The target is a Bacteroidota protein of the polyketide cyclase / dehydrase and lipid transport family.

Target sequence: MKYTVAIEINLPRKDVVELFMNPDNYPKWMEGLETYEVLEGEHGKDGARSRYFFKTGKREITMIETILKNDLPERLEVNYKAKGVYNNVISQFEIIDDKSTRYISNQEFRFKGFMKMLGWFMPGAFKKQTYENLEAFKKFVESDPEN

Starting binder sequence: MSPREELKEFFKGGKEFLKELLAEYEEKVDSGDGSDEDKKIVEELRKELDQYDEYADAIWVMFLM

The predicted pose of the binder on its target:
């Protein structure tokens, strides 16, 4: 299942990417994130592997990130795996002008077994939820005074 | 309806679909009309339904990415 969502952020691209890639910020916009840890390689470098641990109520999820290709500030390609779910994400940052950036997210979900039937339905809800989470990131970066 | 509520209904509907599919295969096997392949399908559907909520939870965190 593949889809694309885009938003416009009222910050220069350099600043958006710096905030996007700083792991100290991850808990500020990733709801339920408890820990982030680099397992192999160096944060943000090609081939780096990292662990995300989420806790939301009674839910505990470990997710493994692999950096496939870092061409920032223009483009980042990442793989995420958890509980047999595969997600490949391409993040692109386009300069609109000296004060604003277009953030484009390309999402690919792959399912296993009988769960593949989830990919048969038009999951407008997936696209809407990705858009809402991009808006949460936008709200964080536009509202974050450097103190 | 919020995107979070839409996804809950989506996963709920997917779970109900798999339950209905399992019931159809279980009836076939219980009636004596089931093949060995049908018995394997029953076992796999039961396993996936047991793990369905954990699978849905994994998808939820991936939206943060």
């Amino acid at each position: 299942m593949k889809y694309t969502v885009a938003i416009e952020i009222n910050l220069p691209r350099k600043d958006v990417v710096e905030l996007f890639m700083n792991p100290d910020n991850y808990p500020k916009w990733m709801e339920g994130l408890e820990t982030y840890e680099v397992l192999e390689g160096e944060h943000g470098k090609d081939g780096a592997r990292s662990r995300y641990f989420f806790k939301t109520g009674k839910r505990e999820i470990t997710m493994i990130e692999t950096i496939l290709k870092n061409d920032l500030p223009e483009r980042l390609e990442v793989n995420y795996k958890a509980k047999g779910v595969y997600n490949n994400v391409i993040s692109q940052f386009e300069i609109i002008d000296d004060k604003s950036t277009r953030y484009i997210s390309n999402q690919e979900f792959r399912f296993k077994g009988f769960m593949k039937m989830l990919g048969w339905f038009m999951p407008g809800a997936f696209k809407k939820q990705t858009y809402e989470n991009l808006e949460a990131f936008k709200k964080f970066v536009e509202s974050d005074p450097e103190n | 309806m919020s995107p979070r509520e839409e996804l809950k209904e989506f996963f709920k509907g997917g779970k109900e679909f798999l339950k209905e599919l399992l019931a159809e295969y279980e009836e076939k096997v219980d009636s004596g009309d089931g093949s060995d392949e049908d018995k394997k399908i029953v076992e796999e559907l039961r396993k996936e339904l047991d793990q369905y909520d954990e699978y849905a939870d994994a998808i939820w965190v991936m939206f943060l990415m």

All structures and outcomes here are computed predictions, and none has been confirmed by experiment.

Problem: The first candidate mutates the starting binder with E6W and L7F in helix 1 and E48Q in helix 2. What is the effect?

Solution: The combination is predicted to be very harmful, and no reliable pose emerges. Originally, binder E6 forms a salt bridge with target K128, L7 rests against target A125, F126 and Q129, and E48 hydrogen-bonds to the backbone of target F114 and M115. Lost charges or added bulk could be responsible. The starting design remains the running best.

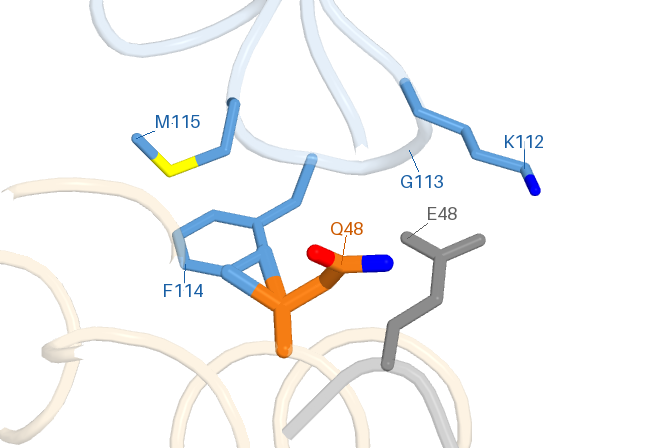
E48Q beside target K112, G113, F114 and M115, with the old side chain gray, the new one orange and target residues blue. Dashes in these pictures mark polar contacts in a single prediction; the text goes by what most predictions agree on, which may be fewer bonds.

Problem: How does the binder fare with A58T and F63Y, both in helix 2?

Solution: This pair is predicted to be strongly harmful, leaving the placement uncertain. Binder A58 normally meets target A82 and K83, while F63 lies against target F109, F126 and Q129. Each mutation adds a hydroxyl group, which may be costly to bury among nonpolar side chains.

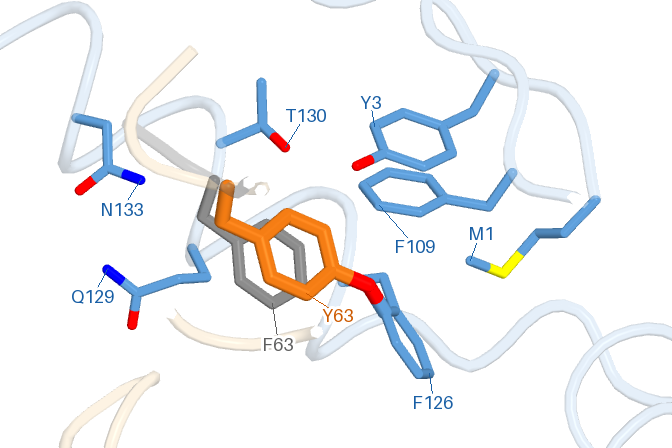
F63Y with target F109, F126, Q129 and N133.

Problem: A candidate combines L21K in helix 1 with E44K and D57I in helix 2. Does it improve on the running best?

Solution: No, it is predicted to be harmful. Binder L21 and E44 both touch target F114, whereas neither lysine finds a lasting partner. Binder I57 still meets target R59 and I61, but cannot form the aspartate's salt bridge to R59. Losing that charge pair and some cover over F114 plausibly explains the decline.

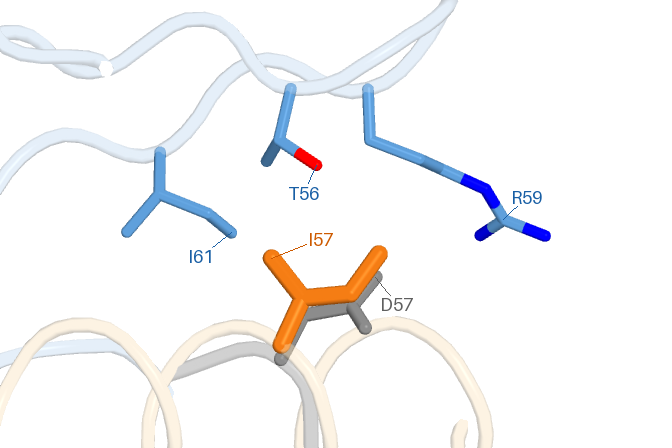
D57I near target T56, R59 and I61.

Problem: What follows from E48M and Y55A in the binder's second helix?

Solution: The candidate is predicted to be severely harmful, with no dependable model of the complex. Methionine cannot reproduce binder E48's hydrogen bonds to the target backbone. Alanine removes the Y55 ring, which covers target V85, F111 and M115 and hydrogen-bonds to the K112 backbone. Stripping both attachments from one region may be too much.

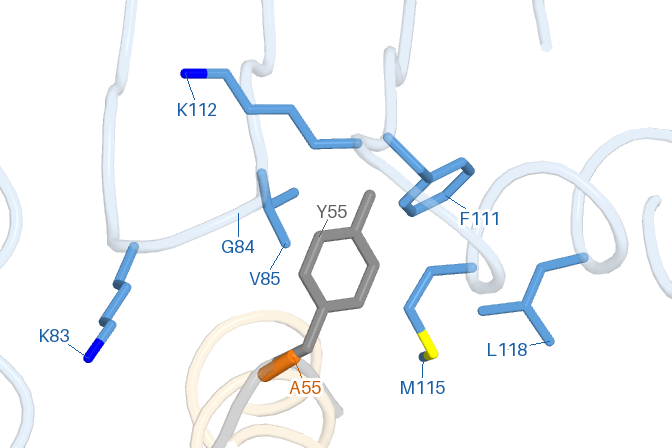
Y55A with target V85, F111, K112 and M115.

Problem: Binder positions 58 and 63 now receive A58S and F63L. How does this compare with the running best?

Solution: These mutations are predicted to be harmless, though they bring no gain and are not kept. Binder L63 preserves the phenylalanine's contacts with target F109, F126 and Q129, along with its backbone hydrogen bond to N133, so an aromatic ring appears dispensable here. Binder S58 only grazes target A82, K83 and their neighbors.

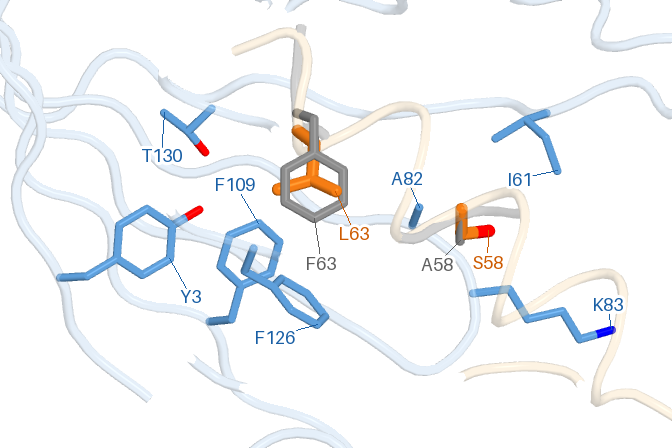
F63L and A58S with target I61, A82, K83, F109 and F126.

Problem: Two tyrosines in binder helix 2 are replaced through Y52H and Y55Q. What happens?

Solution: The swap is predicted to be harmless, and the running best stands. Binder H52 retains target M115 and adds F114. Binder Q55 gives up the tyrosine's contacts with target V85, F111 and K112, but keeps M115 and reaches K83. Tyrosine thus seems replaceable at both sites.

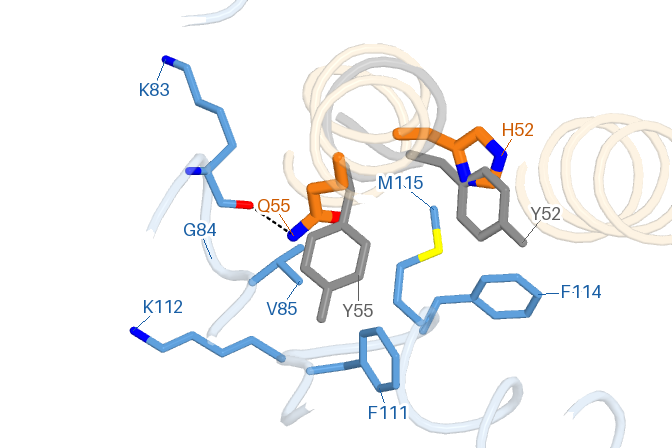
Y55Q and Y52H with target K83, V85, F111, F114 and M115.

Problem: What do A58V and M62F, about a turn apart on binder helix 2, do together?

Solution: They are predicted to be helpful. Binder V58 keeps alanine's contacts with target A82 and K83 and extends to I61. Binder F62 holds the methionine's place among target Y80, K81, A82, V85, N87 and F109, and also reaches M63. Larger nonpolar side chains probably fill this strand surface more completely, though their separate contributions are unknown. This candidate becomes the running best, and both mutations carry forward.

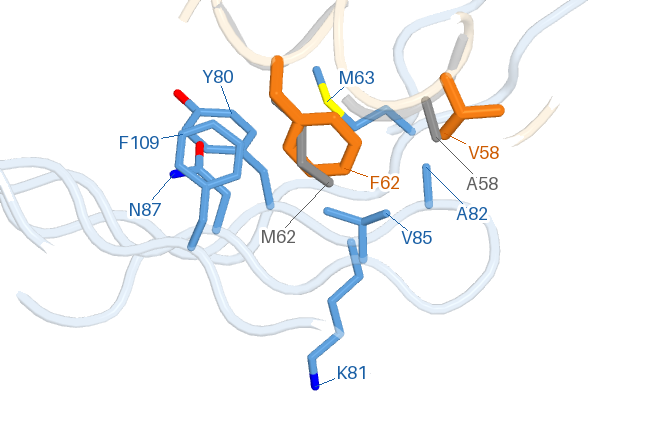
M62F and A58V with target M63, Y80, A82, K83, V85 and F109.

Problem: The new running best receives E6Q in helix 1 and I41L in helix 2. How does it respond?

Solution: The change is predicted to be very harmful, conservative as it looks. Binder Q6 loses the salt bridge to target K128 and merely brushes M122 and A125, while L41 lacks isoleucine's contact with target F114. Binder L7 also moves from target A125 and F126 to M122, suggesting that helix 1 shifts.

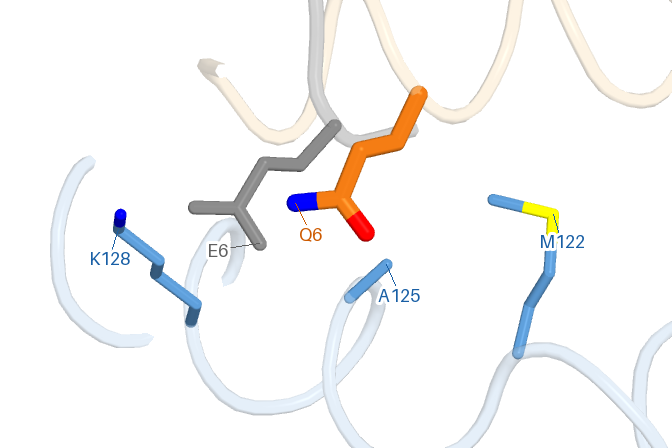
E6Q near target M122, A125 and K128.

Problem: Is the binder better off with F17N and L21F in helix 1, plus F63Y?

Solution: This set is predicted to be highly harmful and yields no trustworthy pose. Asparagine removes the binder F17 ring from target M117, W120 and F121, and L21F adds bulk beside target F114. F63Y again brings a hydroxyl toward target F109 and F126. Both candidates containing it fare poorly, but neither tests it alone.

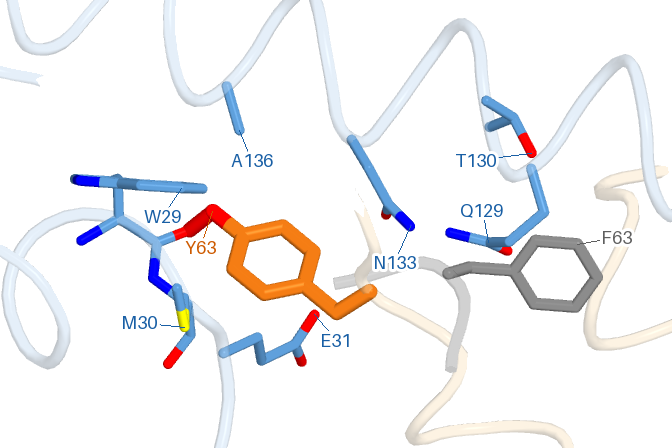
F63Y with target W29, M30, Q129 and N133.

Problem: What is the result of pairing E24I in binder helix 1 with E48D?

Solution: The pair is predicted to be harmless and is not adopted. Binder position 24 has no stable target contact with either side chain. The shorter D48 still touches target F114 and hydrogen-bonds to its backbone, but loses G113 and the bond to M115. The remaining attachment appears sufficient in this setting.

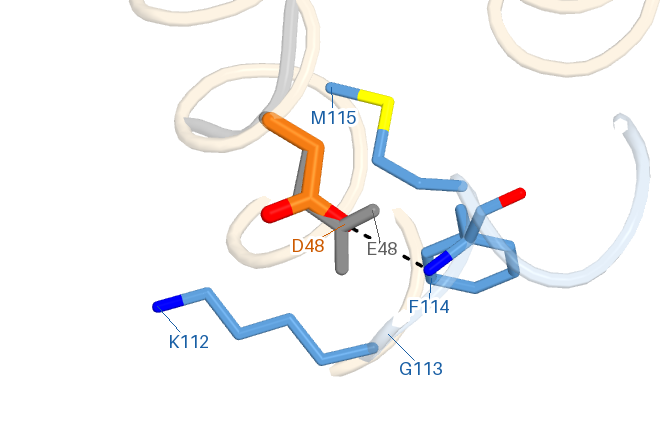
E48D beside target G113, F114 and M115.

Problem: A candidate carries A23E in helix 1, with Q51N and Y55I in helix 2. Where does it stand?

Solution: It is predicted to be harmless, roughly level with the running best, which stays in place. Binder positions 23 and 51 make no sustained target contact before or after. Binder I55 keeps target M115 and exchanges V85 and F111 for K83, much as glutamine does at this position.

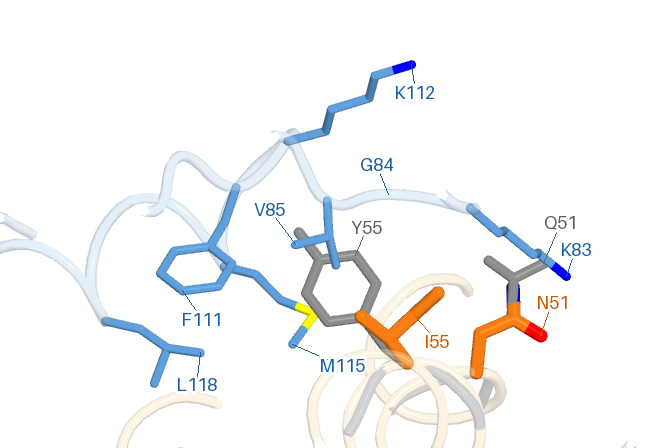
Y55I and Q51N with target K83, V85, F111 and M115.

Problem: How do L7E in helix 1 and F63R and L64K at the end of helix 2 affect the binder?

Solution: Together they are predicted to be very harmful, and the binder cannot be placed reliably. In the running best, binder L7 meets target A125 and F126, F63 meets F109 and F126, and L64 meets M30 and F54. Putting charges on these nonpolar surfaces probably costs both close packing and favorable contact with water.

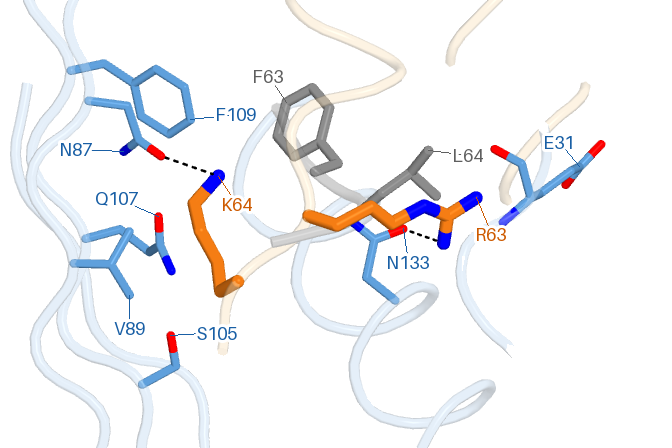
F63R and L64K with target E31, N87, F109 and N133.

Problem: Q51N and Y55I return, now with L45I in the same binder helix. What is the outcome?

Solution: This combination is predicted to be strongly helpful. Binder N51 hydrogen-bonds to target K83, where glutamine has no steady partner. Binder I55 keeps only target M115 from the tyrosine's contacts, and I45 loses leucine's contact with target F114. In helix 1, binder P3 and E6 gain target A125, and L7 gains M122.

Since Q51N and Y55I give no benefit alongside A23E, the gain appears to depend on having L45I, omitting A23E, or both. A subtle repositioning of the helices is possible, but the contacts do not fully explain the result. All three mutations carry forward in the new running best.

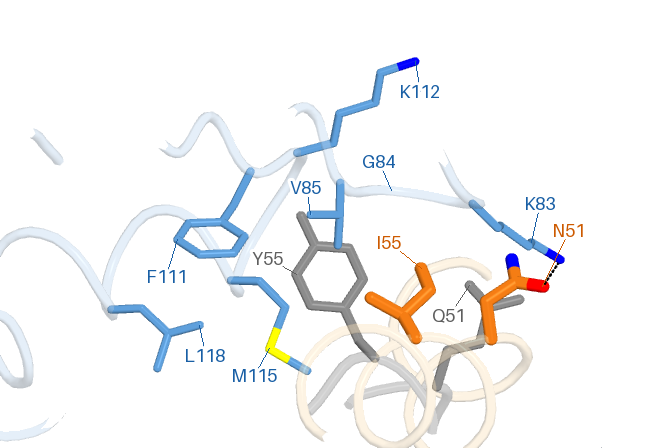
Y55I and Q51N with target K83, G84, V85 and M115.

Problem: What happens when this binder takes L7I and G14D in helix 1 and D53G in helix 2?

Solution: The candidate is predicted to be very harmful, with no convincing pose. Binder L7 now rests on target M122, where isoleucine's different branching may fit poorly. Binder G14 lies just within reach of target F114, so aspartate could crowd it. D53 only skims target R59, but glycine there may loosen the binder's helix.

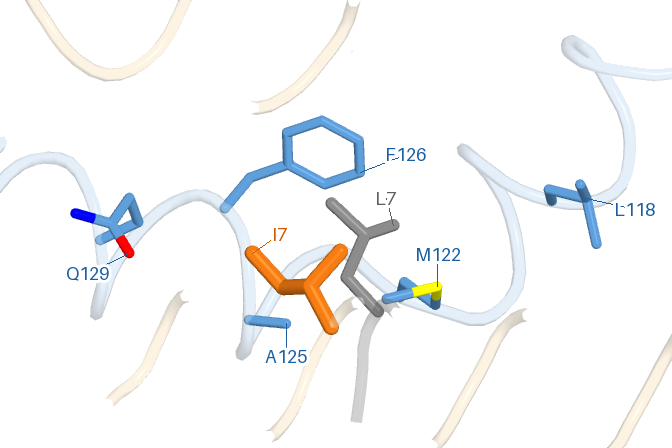
L7I with target L118, M122, A125 and F126.

Problem: How does the running best cope with L7N, L18F and D57L?

Solution: The trio is predicted to be severely harmful, and its position on the target is unresolved. Asparagine makes binder position 7 polar beside target M122, phenylalanine enlarges position 18 against target F114, and leucine removes the D57 salt bridge to target R59. Any of these could contribute.

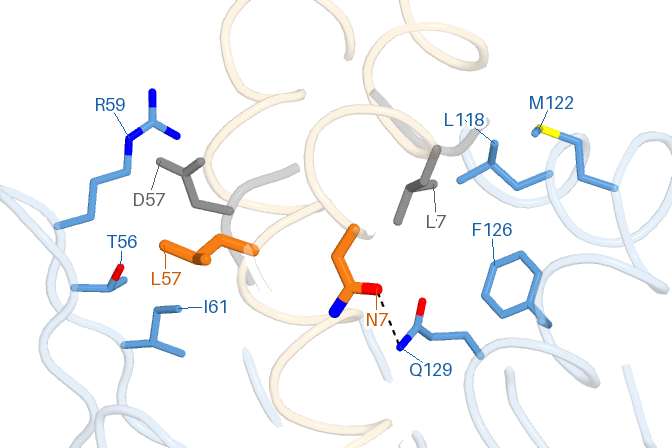
D57L and L7N with target R59, I61, M122 and F126.

Problem: E48D is tried on the current running best, accompanied by K28I in helix 1. What is its effect here?

Solution: This time the candidate is predicted to be very harmful. Binder D48 keeps the hydrogen bond to the target F114 backbone but no longer nestles against G113 and F114. Binder position 28 stays out of steady contact, while P3 and E6 lose target A125 and L7 loses M122. Because E48D is tolerated in an earlier setting, either this arrangement needs glutamate's reach or K28I acts indirectly.

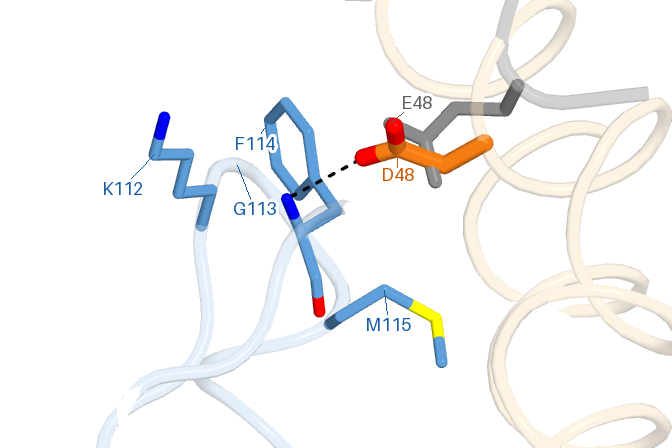
E48D with target K112, G113, F114 and M115.

Problem: Binder helix 1 receives E6Y, F10H and L18V. How does the candidate perform?

Solution: It is predicted to be highly harmful, producing no reliable complex. Binder F10 spans target F114, M117, L118, F121 and M122, a nonpolar patch that the more polar histidine probably suits less well. Valine may also fall short of binder L18's contact with target F114, while tyrosine adds bulk where E6 meets target A125.

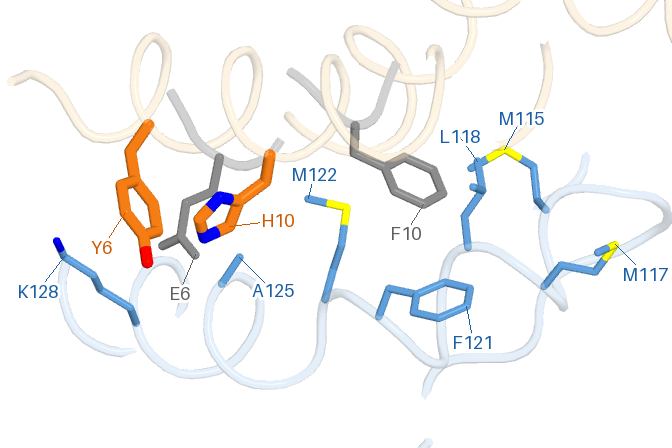
F10H and E6Y with target M117, L118, F121, M122 and A125.

Problem: What do E54D and L64P in binder helix 2 bring?

Solution: They are predicted to be strongly harmful. Binder D54 retains the salt bridge to target K83 but loses glutamate's contact with R59. Binder P64 trades leucine's contact with target Q129 for a backbone hydrogen bond to N133. Proline may distort the helix end, consistent with nearby binder F62 losing target K81, although the shorter acid could also matter.

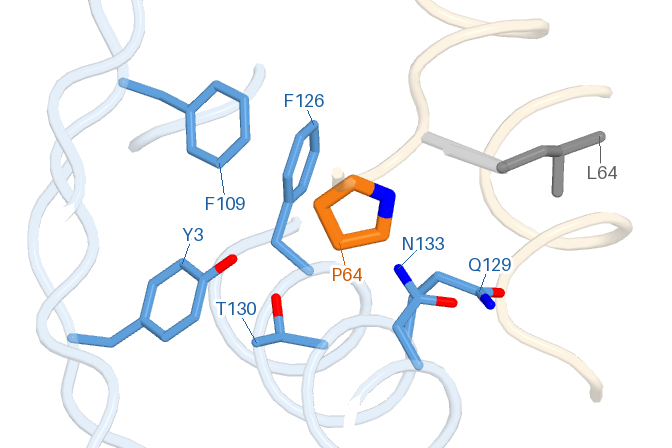
L64P with target F109, F126, Q129 and N133, the old binder overlaid on the new pose.

The best design overall carries L45I, Q51N, Y55I, A58V and M62F. It is predicted to be a large improvement on the start, and its interface is modelled with confidence.

Final binder sequence: MSPREELKEFFKGGKEFLKELLAEYEEKVDSGDGSDEDKKIVEEIRKELDNYDEIADVIWVFFLM

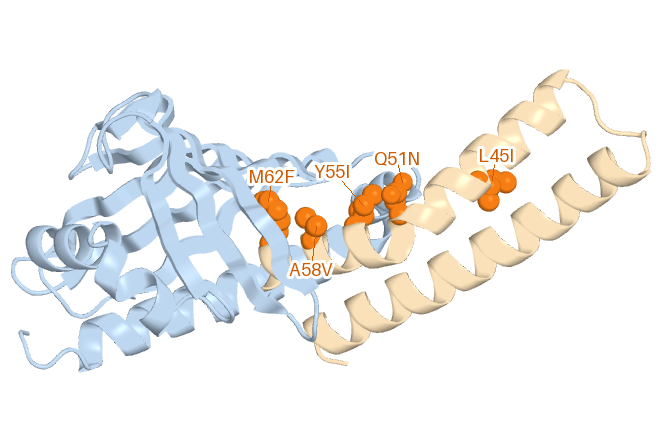
The whole final complex, with the target pale blue, the binder pale orange and side chains that differ from the start as orange spheres.

For this target, the predictions favor a nonpolar core with well-placed polar contacts around it. Binder V58, V61 and F62 cover the target's strands, with valine at 58 and phenylalanine at 62 preferred as a pair. Binder L7, F10, F17 and L18 cover the helical patch from target F114 to M122, and I59 bridges the two regions. Position 63, beside target F126, appears to need a hydrophobic side chain, with phenylalanine or leucine accepted.

Around that core, the favored design uses binder E48 to hydrogen-bond to the target F114 backbone, N51 and E54 to engage target K83, D57 to pair with target R59, and R4 to pair with target E31. Positions 52 and 55 tolerate smaller residues that still reach target M115, and I55 is best kept together with I45 and N51.

The predictions argue against charged or polar residues at binder positions 7, 10 and 17, tyrosine or arginine at 63, lysine or proline at 64, and removing the acid at 48 or 57. Each warning comes from combined mutations, so it marks a risk without establishing a single cause.